A phenylalanine on the face of a helix is the landmark of this site on a nucleotidyltransferase family protein from Geminicoccus. Nearby run a short strand and loops carrying both acidic and basic side chains. The binder is a nanobody of 125 residues.

Target sequence: MHPFIEAKLPEIKGLCRRYGVARLELFGSGARDDFDPGRSDVDLLVEFGISPAGMALTERHFGLLSELEACLGCRVDLIARRAIRNRRFLPAIQADLHCLHEAPGHNKLLTPDG

Starting nanobody: QVQLVESGGGSVQAGGSLRLSCAASGNTDELVQMGWFRQGPGKEREGVASIITFRGNTYYTDSVKGRFTISQDNAKNTIYLQMNSLKPEDTAMYFCAGGLATFRDFGPEYLYNYWGRGTQVTVSS

Structure prediction before any mutation:
Amino acid sequence: MHPFIEAKLPEIKGLCRRYGVARLELFGSGARDDFDPGRSDVDLLVEFGISPAGMALTERHFGLLSELEACLGCRVDLIARRAIRNRRFLPAIQADLHCLHEAPGHNKLLTPDG
Amino acid sequence: QVQLVESGGGSVQAGGSLRLSCAASGNTDELVQMGWFRQGPGKEREGVASIITFRGNTYYTDSVKGRFTISQDNAKNTIYLQMNSLKPEDTAMYFCAGGLATFRDFGPEYLYNYWGRGTQVTVSS
């Protein structure tokens, strides 16, 4: 994960809590050494959890997108995990995935017992 | 589940105009970016124009800038493509697409969840 993005983690986590994000992951150049803050976009994969105060999915997507772009000062490509239809997409980016946020208890169901 | 239905295709002479429509139905809260793609004879499908449904931001491929206009009517869950000053190279099958991802331009086409059947546009010289 590029240090530029790492420096913004506390603010990113606050935004995730505000918009009910269950999991936010970084991929692409931001997860690698070739990220350039002046040129690169930040590629994010989002999984939304329970909607805060009944907020519509489009409102959550755009609210999160807007505040992430303001926080990072660069363009953000924001992809909902449920948007992915191509079964090869996730394996192709798996090596680059970096978790930025996971809601309390979300990972509890995925924790191995042994 | 979302269904996308295109209309407005047809044949026109070079210099003419056409207006394409794409009506969305079903669970349209899942459509955060919509757009038009086209595939000409023997070519790969390419992005033409896109719109971010909540913000209204639009993007165009360079070859259509100033000639094509994408717009939306959110009350009808419909997007439009006004195509003016048509050229023979605009001949293609035009597809409406929508999805749950926002990109700085068209984004990778495989991240558009929903696709229409397409409508043919033919521009004769």

Residues are numbered sequentially along each chain, with no antibody numbering scheme. Every structure and outcome here comes from computation, and no affinity has been measured.

At the start, the nanobody's CDR1 and CDR2 loops gather around that landmark, the target's Phe62, while CDR3 follows the strand from Val76 to Ala80. Each design edits the best design so far and is compared with it.

What happens with Glu30→Ala in CDR1?

Prediction: The edit is computed to be unfavorable. The binder's Glu30 forms a salt bridge with the target's Arg82, which alanine's methyl group cannot do. The variant has no reliable pose, so the lost charge pair is only a likely explanation.

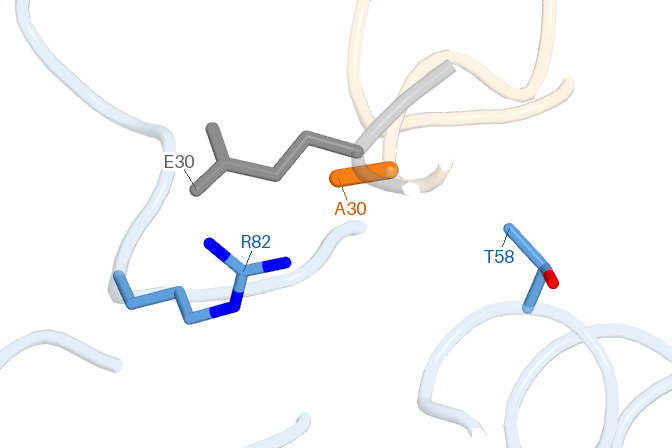
Glu30→Ala near the target's Thr58 and Arg82, with the old side chain gray, the new one orange and target residues blue. Here and below, any dashes link polar atoms that lie close in one sampled model; only those that persist from model to model count as bonds in the text.

How does Leu100→Trp fare in CDR3?

Prediction: The modelled interface deteriorates. Leu100 rests against the target's Arg82 and Ala83, and its backbone hydrogen-bonds to that of Ala80. Tryptophan may be too bulky to preserve this close approach, though its position cannot be trusted.

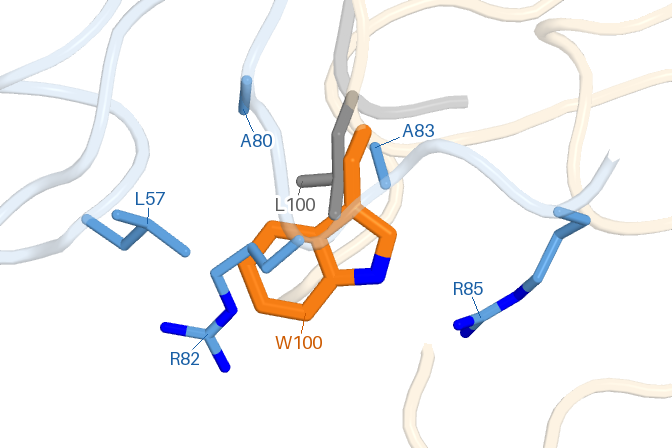
Leu100→Trp with the target's Ala80, Arg82 and Ala83.

What about Glu30→Asp, back in CDR1?

Prediction: This design is computed to be unfavorable. Aspartate keeps the negative charge but is one carbon shorter, and the complex is left uncertain. Together with the alanine result, this suggests that pairing with the target's Arg82 takes both charge and reach.

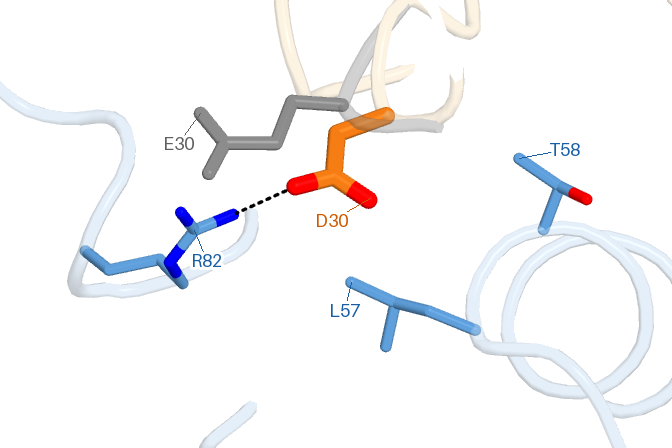
Glu30→Asp with the target's Leu57, Thr58 and Arg82.

What does Thr102→Ile do in CDR3?

Prediction: It makes the modelled interface worse. Thr102 hydrogen-bonds to the target's His61, touches Phe62 and Leu65, and pairs backbones with Leu78. Isoleucine is similarly branched but larger, with no hydroxyl for the histidine. That may be the cost, although no dependable pose emerges.

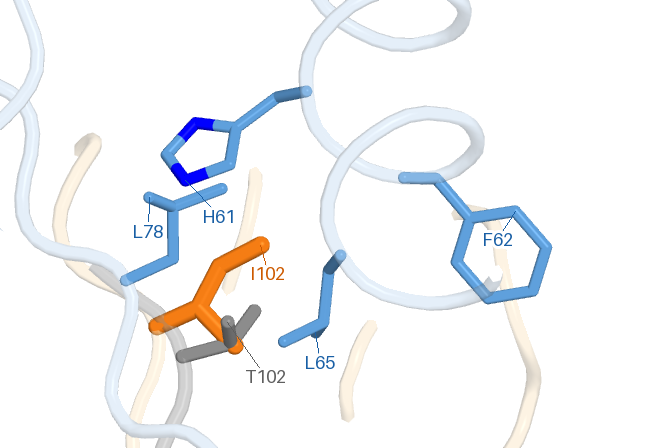
Thr102→Ile among the target's His61, Phe62, Leu65 and Leu78.

And Phe103→Glu, one position along?

Prediction: The result is computed to be unfavorable. The binder's ring lies over the target's Asp77 and Ile79. Glutamate would put a negative charge beside an acid and a hydrophobic side chain, a plausible mismatch that the uncertain pose cannot confirm.

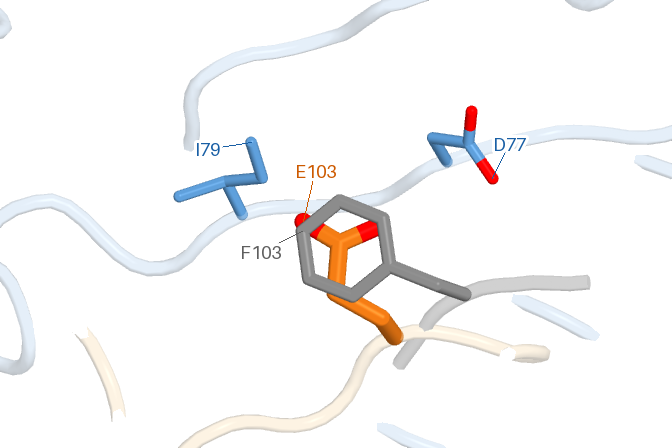
Phe103→Glu beside the target's Asp77 and Ile79.

How does Arg104→Tyr change things in CDR3?

Prediction: The modelled interface improves greatly. Arg104 forms salt bridges with the target's Asp41 and Asp77, hydrogen-bonds to Asp77 through its backbone, and lies against Asp41 and Arg75. Tyrosine instead hydrogen-bonds to Glu69 and packs against Glu69 and Arg75, while the binder's Thr102 gains packing with His61.

A neutral ring may be a better neighbor for Arg75 than another positive charge, and its hydroxyl finds a partner on the helix. Even salt bridges can be worth trading away. Tyr104 is carried forward.

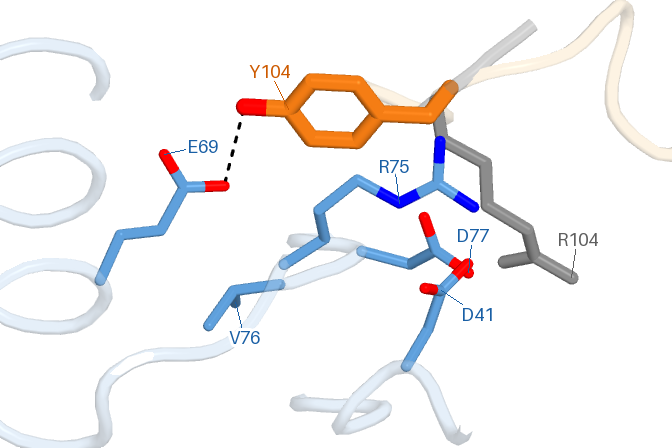
Arg104→Tyr with the target's Asp41, Glu69, Arg75 and Asp77.

What follows from Tyr104→Ile?

Prediction: The change is computed to be unfavorable. Isoleucine touches the target's Asp41 and Arg75 and makes a backbone hydrogen bond to Asp77, but contact with Glu69 disappears. Hydrophobic bulk alone seems a poor substitute for tyrosine's long ring and polar tip.

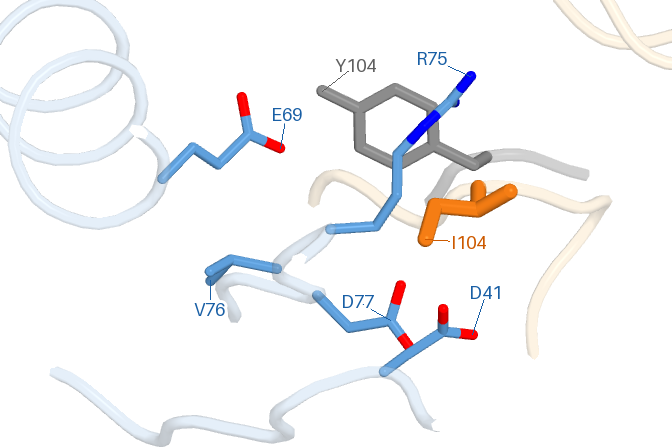
Tyr104→Ile with the target's Asp41, Glu69, Arg75 and Asp77.

How does Tyr104→Asp compare?

Prediction: The modelled interface deteriorates sharply, and the pose becomes unreliable. Aspartate might in principle pair with the target's Arg75, but it removes the ring and brings a negative charge near Glu69 and Asp77.

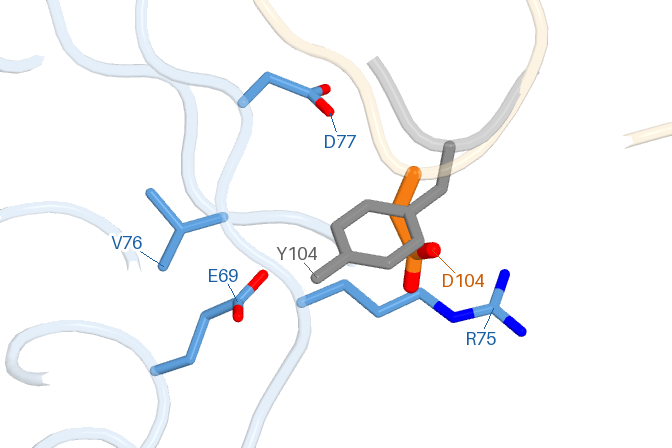
Tyr104→Asp with the target's Glu69, Arg75, Val76 and Asp77.

What is the effect of Phe103→Pro in CDR3?

Prediction: It is computed to be strongly unfavorable. Proline removes the ring covering the target's Asp77 and Ile79 and constrains the backbone where CDR3 follows the strand. Either could matter, and there is no trustworthy pose to separate them.

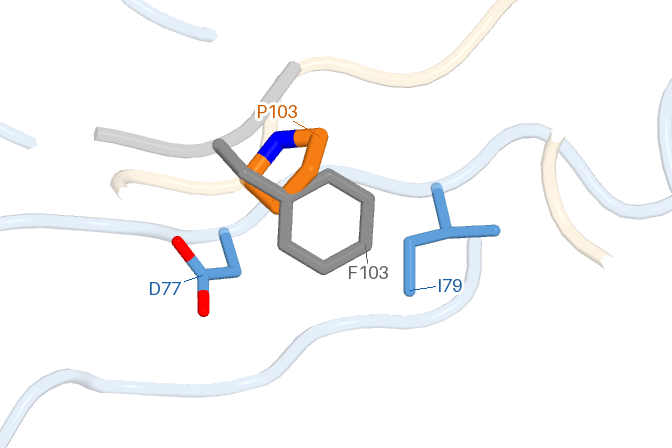
Phe103→Pro beside the target's Asp77 and Ile79.

What about Pro108→Ile, further along CDR3?

Prediction: The modelled interface improves. Neither residue makes steady contact with the target. Elsewhere, the binder's Thr102 loses its packing with His61, and Phe103 its packing with Ile79. These contacts do not explain the gain, though removing a proline may let the loop settle differently. Ile108 joins Tyr104 in the best design so far.

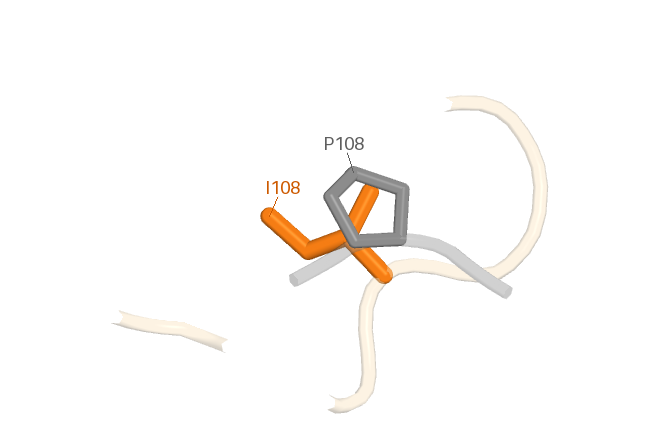
Pro108→Ile, with no target residue close enough to be drawn.

What happens with Tyr104→Asn in this setting?

Prediction: The edit is computed to be very unfavorable. Tyr104 now hydrogen-bonds to the target's Glu69, lies against Arg75 and Val76, and bonds to Asp77 through its backbone. Asparagine can donate a hydrogen bond too, but is probably too short to span these partners. Its placement is uncertain.

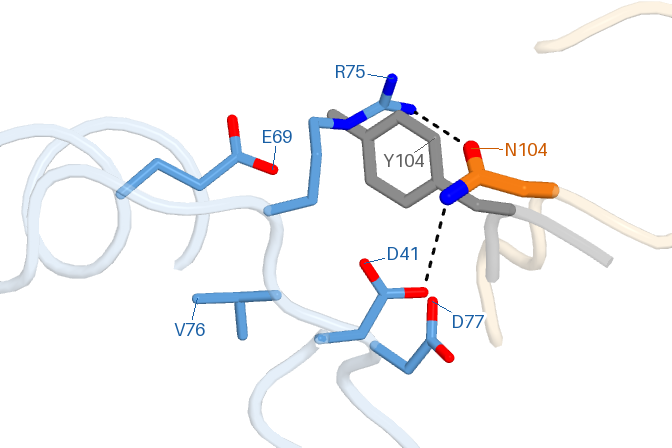
Tyr104→Asn with the target's Glu69, Arg75, Val76 and Asp77.

How does Val32→Arg fare in CDR1?

Prediction: The modelled interface becomes much worse. Val32 sits against the target's His61 and Phe62. A long, charged side chain would probably be hard to house where a compact hydrophobic one fits, though the variant yields no credible pose of its own.

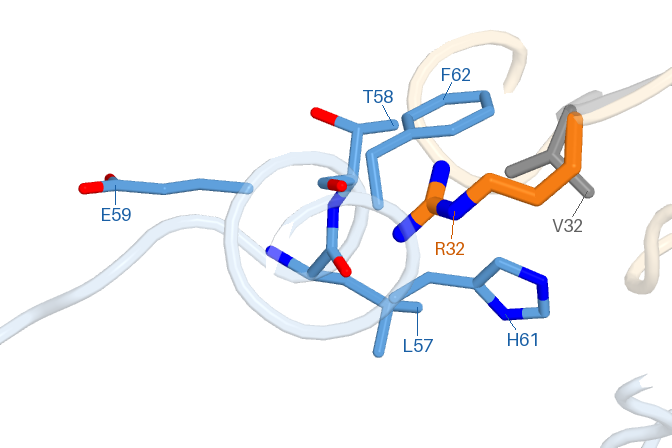
Val32→Arg laid onto the earlier design's pose, near the target's Thr58, His61 and Phe62.

What does Arg55→Trp do in CDR2?

Prediction: This design is computed to be strongly unfavorable. Arg55 lies along the target's Phe62 and Leu65, hydrogen-bonds to Ser66 and the backbone of Phe62, and forms a salt bridge with Glu69. Tryptophan touches Phe62, Leu65 and Ser66 but makes none of those polar links, and the binder's Leu100 loses packing with Ala80. The larger ring apparently cannot compensate.

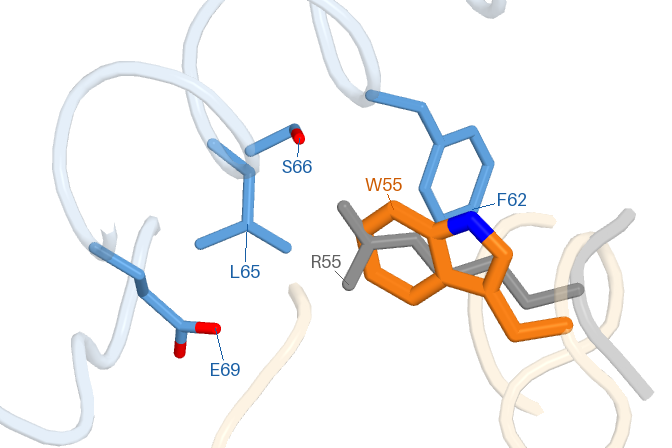
Arg55→Trp with the target's Phe62, Leu65, Ser66 and Glu69.

And Arg55→Ile at the same position?

Prediction: The modelled interface deteriorates. Isoleucine keeps no steady contact with the target. Both replacements lose the links to Ser66 and Glu69, which suggests that arginine's charged tip matters here. The contacts do not settle why tryptophan costs more.

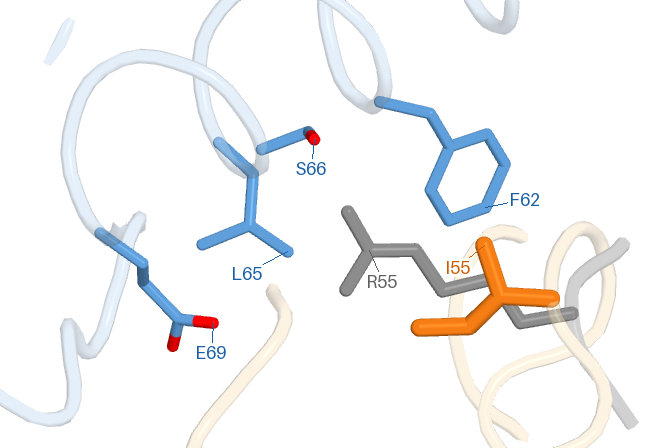
Arg55→Ile with the target's Phe62, Leu65, Ser66 and Glu69.

How does Phe54→Gly play out in CDR2?

Prediction: The edit is computed to be favorable. The binder's Phe54 packs against the target's Phe62, whereas glycine only grazes it. Less contact does not itself explain a gain, but glycine may relieve crowding or allow the loop an easier turn. Gly54 is kept.

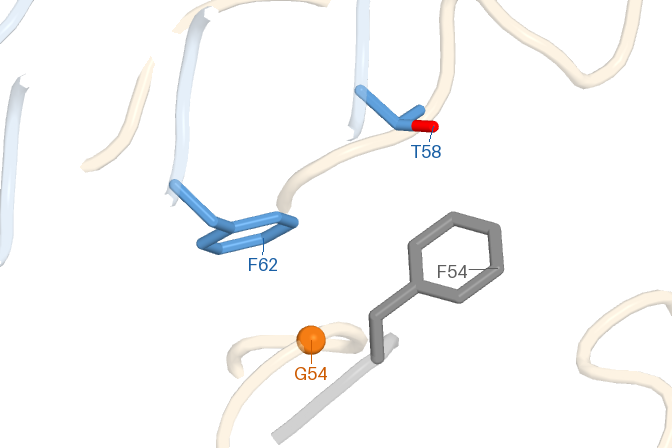
Phe54→Gly near the target's Thr58 and Phe62.

What comes of Ile52→Phe in the same loop?

Prediction: The modelled interface improves. Ile52 touches the target's Phe62, and phenylalanine extends that contact to Leu65, although the binder's Leu100 loses packing with Ala80. Fuller coverage of the hydrophobic helix face is a likely reason. The edit is tested only with Gly54 present, so it may depend on that neighbor. Phe52 is carried forward.

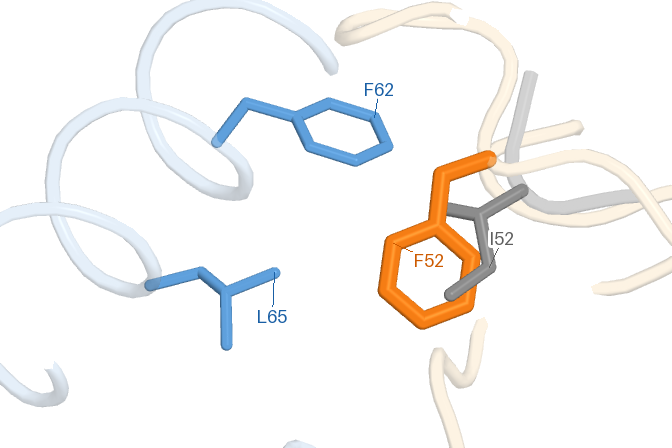
Ile52→Phe against the target's Phe62 and Leu65.

What does Leu31→Tyr change in CDR1?

Prediction: The modelled interface is about the same. Both side chains merely brush the target's Thr58, so the ring and hydroxyl seem to find little to engage. Leu31 stays.

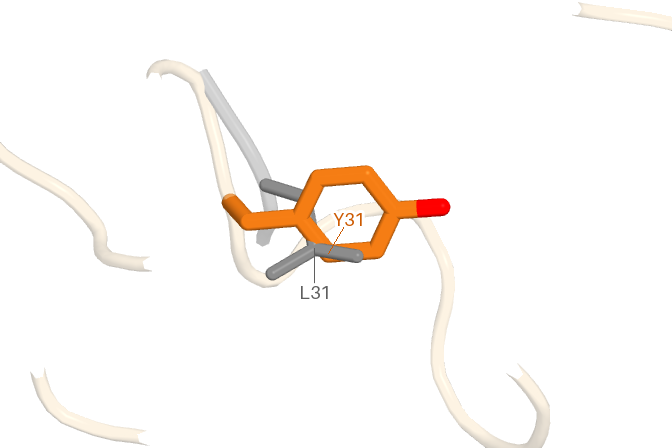
Leu31→Tyr, with no target residue close enough to be drawn.

How does Phe103→Trp fare in CDR3?

Prediction: It is computed to be unfavorable. Phe103 now packs only on the target's Asp77, while tryptophan also reaches Phe27, Ile79 and Phe89. The added contacts do not explain the decline. With glutamate and proline also unfavorable, the position may need a ring of about phenylalanine's size.

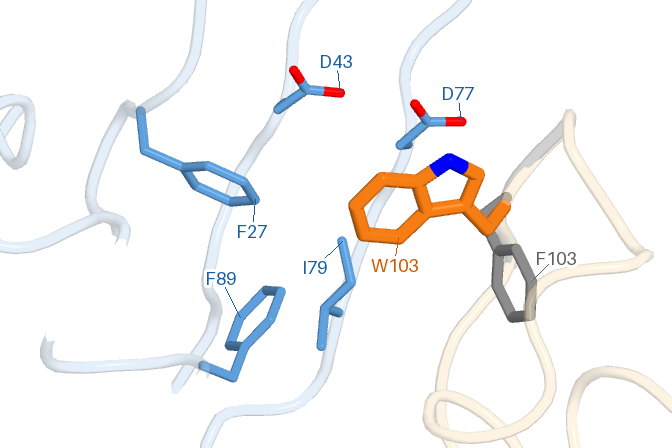
Phe103→Trp with the target's Phe27, Asp77, Ile79 and Phe89.

The best design overall carries Ile52→Phe/Phe54→Gly/Arg104→Tyr/Pro108→Ile. Its interface is confidently modelled and is computed to be far more favorable than the starting one.

Final nanobody: QVQLVESGGGSVQAGGSLRLSCAASGNTDELVQMGWFRQGPGKEREGVASIFTGRGNTYYTDSVKGRFTISQDNAKNTIYLQMNSLKPEDTAMYFCAGGLATFYDFGIEYLYNYWGRGTQVTVSS

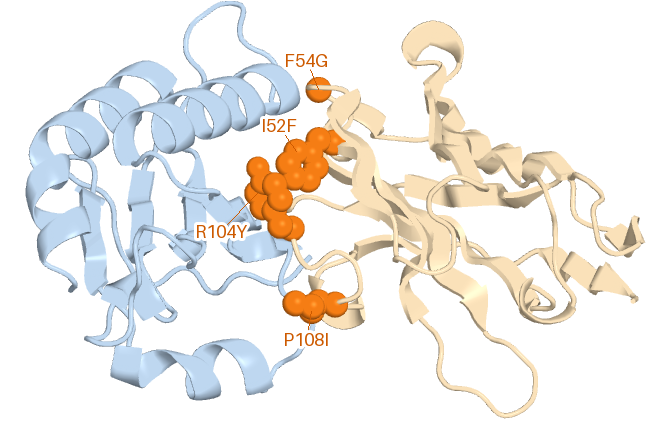
The whole final complex, with the target pale blue, the binder pale orange and the side chains that differ from the start as orange spheres.

So what does this target want? On the helix around its Phe62 and Leu65, the predictions favor carefully placed hydrophobic cover: a compact valine at binder position 32 and phenylalanine at 52, with glycine at 54. They also favor polar partners along that helix, with the binder's Thr102 meeting His61 and both Arg55 and Tyr104 reaching Glu69. Tyrosine at 104, which also lies against the target's Arg75 and Val76, brings the largest computed gain.

Along the target's strand, the predictions favor keeping CDR3's backbone hydrogen bonds, with leucine at 100 and phenylalanine at 103. Glutamate at binder position 30 supplies the partner for Arg82, and isoleucine is preferred to proline at 108, away from direct contact. The binder's Ala101, Tyr110, Leu111 and Asn113 complete the interface around the target's Ile79, Ala83, Asn86 and Phe89, but remain untested.

The predictions argue against shortening the binder's side chains at 30 or 104, putting arginine at 32, glutamate or proline at 103, or replacing Arg55 or Thr102 with hydrophobic residues. They also disfavor tryptophan at 55, 100 and 103, even where it touches more of the target.